# Side-chain swaps in a minibinder against a Nonlabens protein

The starting design is a 94-residue minibinder that lays its third and fourth helices against a largely helical, methionine-rich face of its target, the viral A-type inclusion protein from Nonlabens. All structures and binding effects here come from computation, not measurement.

Target sequence: MKKTLYLIAIALFTLIACKNDPTPEEVALQIQMESYDLLKSEAMKVHDEIMPKMGVLMELKGELVANENDNELSEIATAAENLKASHDAMMSWMQDYSEKFPYGEPTPETKEALDEKLPILEQEVKEIVQLKDRTMLAIENAQELLKK

Starting binder: SEKEEKFKKIVEEVTEDEKLKSELIGEYEKLVELSDEEAEDVLEMYKEKILKKEWEKLREENGGDLEKAEDQLVKVLKFLNKKFKELFDIVKGN

Binder L51, L73, V74 and L77 cover target M51, M91 and M94. Binder W55 and R59 meet target D48, while binder D41 forms a salt bridge with target K61. Each trial makes one swap in the running best, initially this design.

## L51Y

Binder L51, in helix 3, rests against target M51. Is tyrosine here likely to hurt the interaction? Yes, the predicted interaction is far worse, and no convincing bound arrangement emerges. The larger ring and its hydroxyl may not fit where leucine does, so L51 stays.

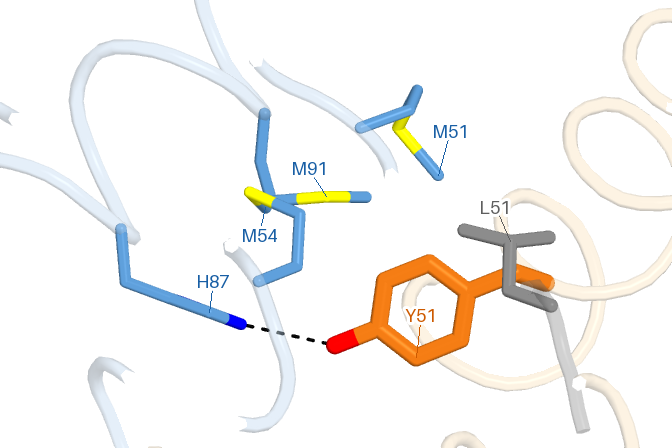
L51Y near target M51, M54, H87 and M91, with the old side chain gray, the new one orange and target residues blue. In every panel, a dashed line is a polar contact in that particular model; the text counts only contacts that most of the models share.

## L77V

Binder L77, in helix 4, touches target M91. Could valine give a tighter hold? No, the predicted hold is much looser, and the binder's placement becomes uncertain. Valine is shorter and less suited to helices, either of which might matter.

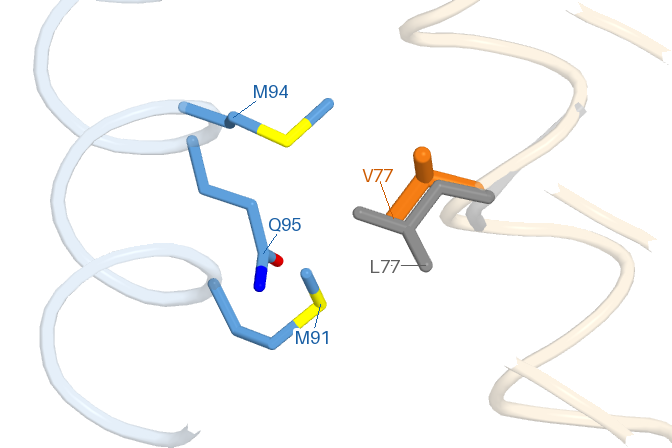
L77V laid onto the earlier design's pose, near target M91, M94 and Q95.

## L77F

Could replacing that same leucine against target M91 with phenylalanine weaken the interaction? Yes, it is expected to weaken greatly. The ring reaches target M91, M94 and Q95, while binder E67 loses target M44. Its rigid bulk may shift the helix, so touching more residues need not mean fitting better.

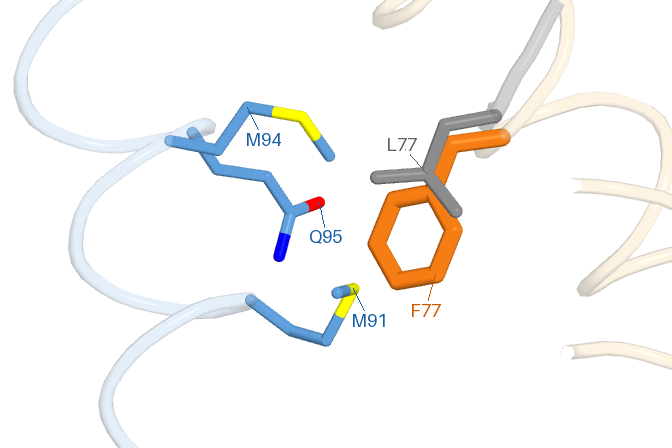
L77F beside target M91, M94 and Q95.

## E67K

Binder E67, in helix 4, lies against target M44 and Y103. Would you expect lysine to hurt the interaction? Yes, the computed result is far worse, with no reliable docking. Reversing the charge may create repulsion with nearby target K40.

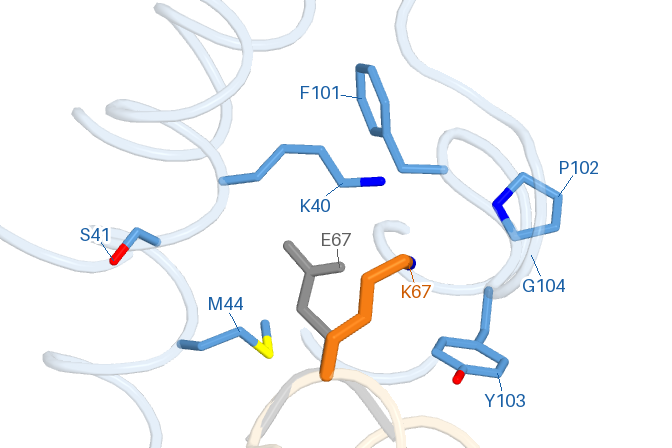
E67K laid onto the earlier design's pose, near target K40, M44 and Y103.

## N81G

Binder N81, in helix 4, only grazes target Q95. Could glycine tighten the hold? No, the modelled hold is far looser, and the binder finds no clear seat. So slight a contact hardly explains this, but glycine's flexibility may destabilize the helix.

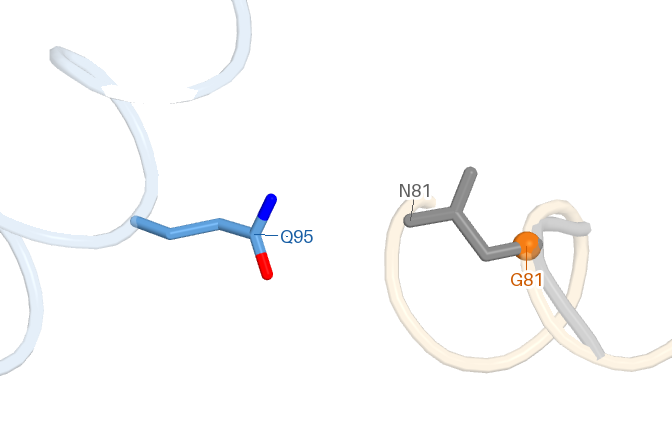
N81G laid onto the earlier design's pose, near target Q95.

## L51P

Could proline, replacing binder L51 against target M51, weaken the interaction? Yes, the predicted loss is large, leaving no dependable complex. Proline lacks the backbone hydrogen needed for helical hydrogen bonding, so it probably distorts helix 3 as well as losing leucine's fit.

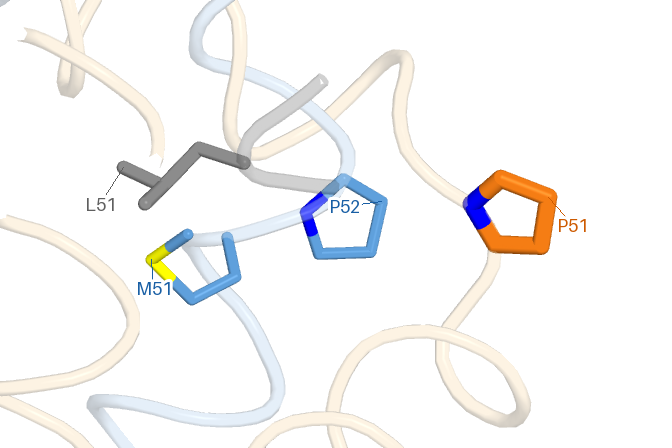
L51P laid onto the earlier design's pose, near target M51 and P52.

## E37R

Binder E37, in helix 3, makes no lasting contact with the target. Is arginine here likely to do harm? Yes, predicted binding is far worse, and the bound position is unclear. Direct contacts do not explain this, though a positive charge near target K61 may be unfavorable.

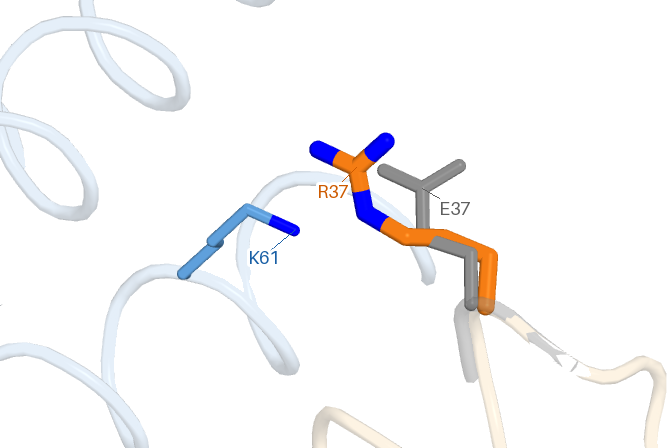
E37R laid onto the earlier design's pose, near target K61.

## E67D

Could shortening binder E67, which touches target M44 and Y103, to aspartate give a tighter hold? No, the predicted hold stays similar, and E67 is retained. Aspartate keeps target Y103 but gives up M44. Set beside the lysine result, this suggests that negative charge matters more here than reach.

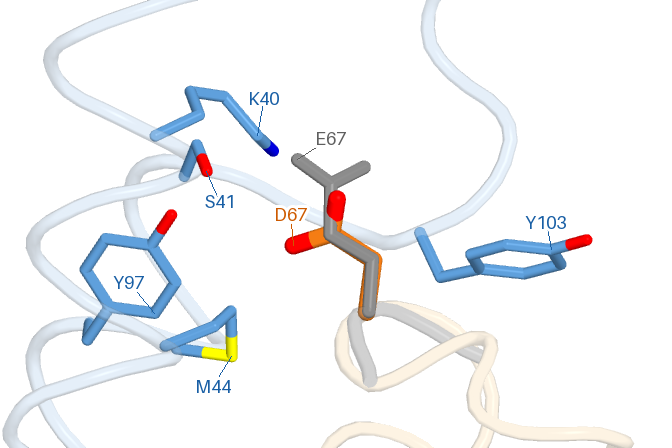
E67D near target K40, M44, Y97 and Y103.

## L73W

Binder L73, in helix 4, sits against target M51 and M94. Could tryptophan weaken the interaction? Yes, the computed interaction is much weaker, with no trustworthy placement. The double ring is probably too large for the space by these methionines. The starting design remains the running best.

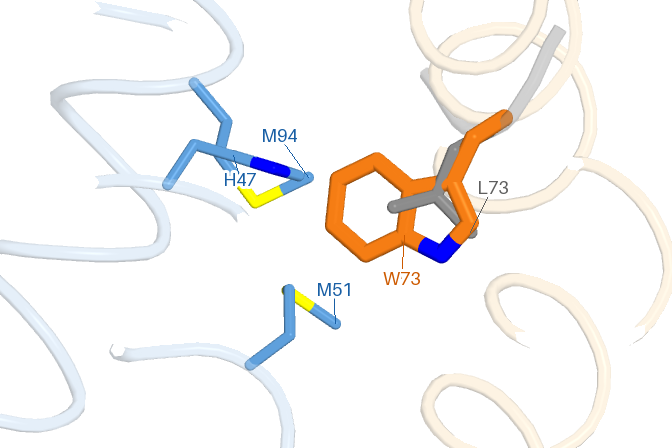
L73W laid onto the earlier design's pose, near target H47, M51 and M94.

## K52E

Binder K52, in helix 3, just brushes target P52. Is glutamate likely to hurt the interaction? No, it is predicted to help, and K52E joins the running best. The glutamate settles against target P52. That closer fit may account for the gain, although the changed charge could also contribute.

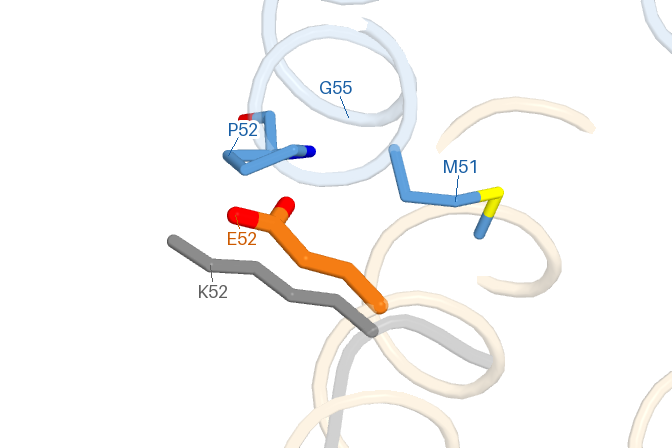
K52E beside target M51, P52 and G55.

## K68R

Binder K68, in helix 4, leans on Y103 in a target loop. Could arginine tighten the hold? No, the modelled hold is about the same, so K68 stays. Arginine meets the same tyrosine, suggesting that either long, positive side chain serves.

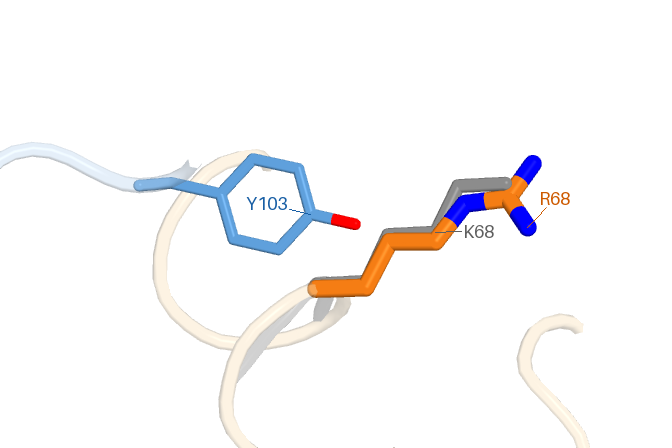
K68R beside target Y103.

## E70F

Binder E70, in helix 4, contacts target M44 and H47. Could phenylalanine weaken the interaction? Unlikely; it is predicted to strengthen it, and E70F is carried forward with K52E.

The ring keeps both contacts and extends to target W93, M94, Y97 and S98. This patch, rich in aromatic residues and methionines, probably suits a nonpolar ring better than a carboxylate, which is costly to pull out of water.

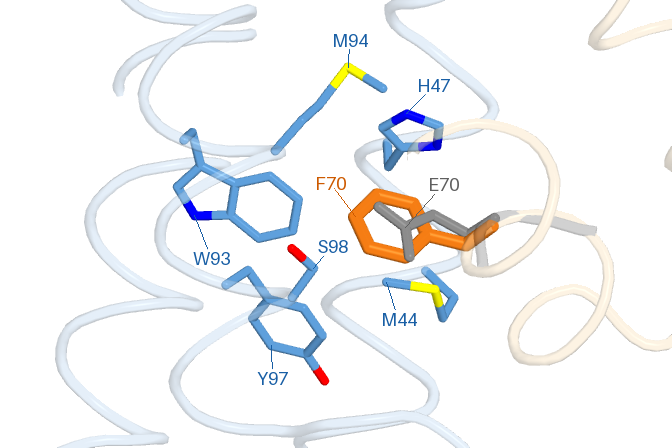
E70F among target M44, H47, W93, M94, Y97 and S98.

## L77E

Binder L77 still rests on target M91. Would you expect glutamate to hurt the interaction? No, the predicted interaction is about the same, and L77 is retained.

Glutamate keeps the contact with target M91, while binder L66 loses target D48. Unlike valine or phenylalanine, its flexible stem may approximate leucine's reach without crowding. However, the running best now carries K52E and E70F, which could make it more forgiving.

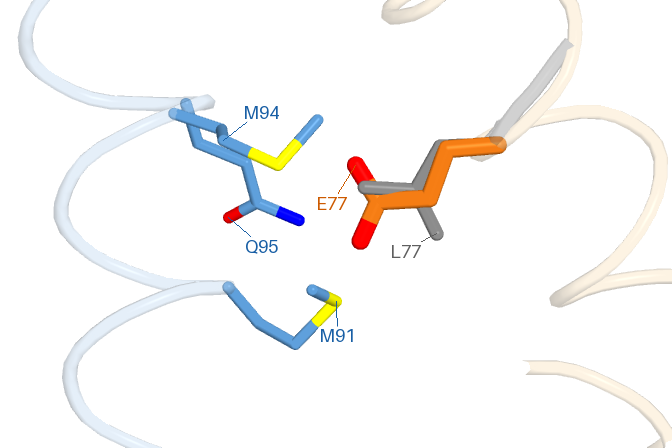
L77E beside target M91, M94 and Q95.

## E48A

Binder E48, in helix 3, touches target M54, H87 and M91 and hydrogen-bonds to that histidine. Could alanine give a tighter hold? Yes, the predicted hold is tighter, and E48A joins K52E and E70F in the running best.

Alanine touches only target M54. Elsewhere, binder K49 meets target G55, and binder L51 and V74 take up contact with target M94 as binder L73 releases it. A small, helix-favoring residue may let the surfaces settle together without burying a charge, outweighing the lost hydrogen bond.

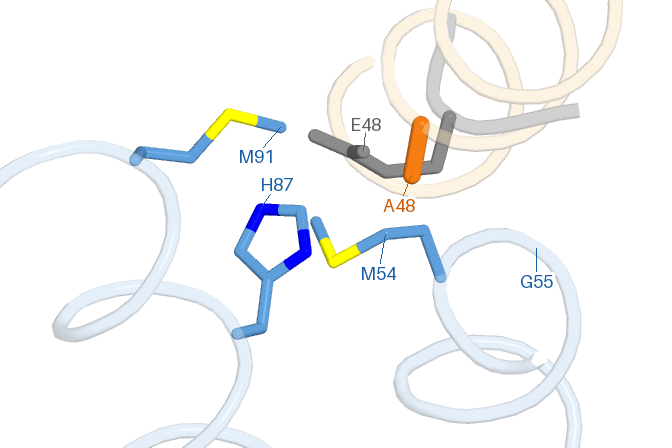
E48A near target M54, G55, H87 and M91.

## L66H

Binder L66, in helix 4, lies against target M44 and D48. Could histidine weaken the interaction? Unlikely; it is expected to stay similar, and the swap is not kept. Histidine retains target M44 but not D48, and binder L51 loses target M94. The position seems to tolerate a more polar side chain.

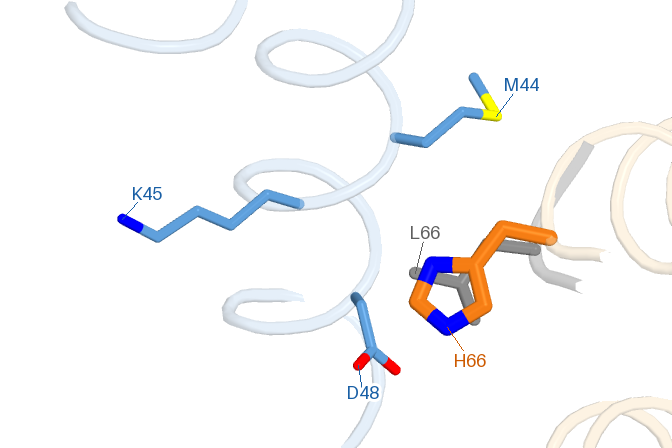
L66H near target M44, K45 and D48.

## The resulting design

The overall best carries E48A, K52E and E70F. Its predicted binding is far better than the starting design's, and its interface is modelled with confidence.

Final binder: SEKEEKFKKIVEEVTEDEKLKSELIGEYEKLVELSDEEAEDVLEMYKAKILEKEWEKLREENGGDLEKAFDQLVKVLKFLNKKFKELFDIVKGN

In this complex, binder E52 hydrogen-bonds to the backbone of target G55, and binder K49 forms a salt bridge with target E59.

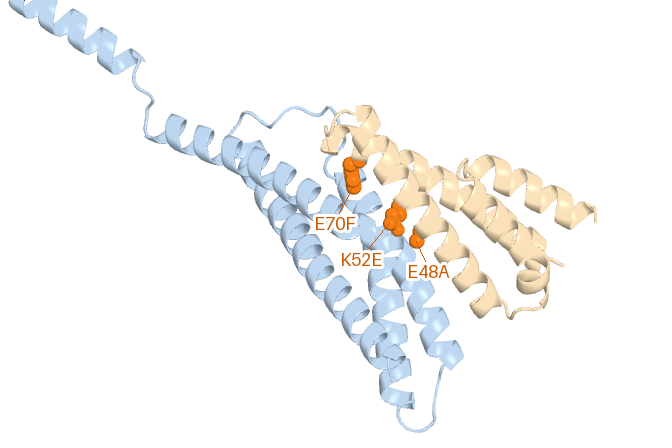
The whole final complex, with the target pale blue, the binder pale orange and the side chains changed by E48A, K52E and E70F as orange spheres.

## What this target wants from a binder

The predictions favor a fitted nonpolar center: phenylalanine at binder position 70 against the patch around target W93 and Y97, leucines at binder 51 and 73 against target M51, and a small residue at binder 48 by target M54. Leucine suits binder 77, although glutamate is tolerated alongside K52E and E70F.

Around that center, they favor glutamate at binder 52 and an acidic residue at 67, while 66 accepts histidine and 68 arginine. Binder W55 and R59 engage target D48, and binder D41 pairs with target K61, though no trial tests these positions.

The predictions argue against large rings at binder 51, 73 and 77, valine at 77, positive charge at 37 and 67, and helix-disrupting residues such as proline at 51 or glycine at 81.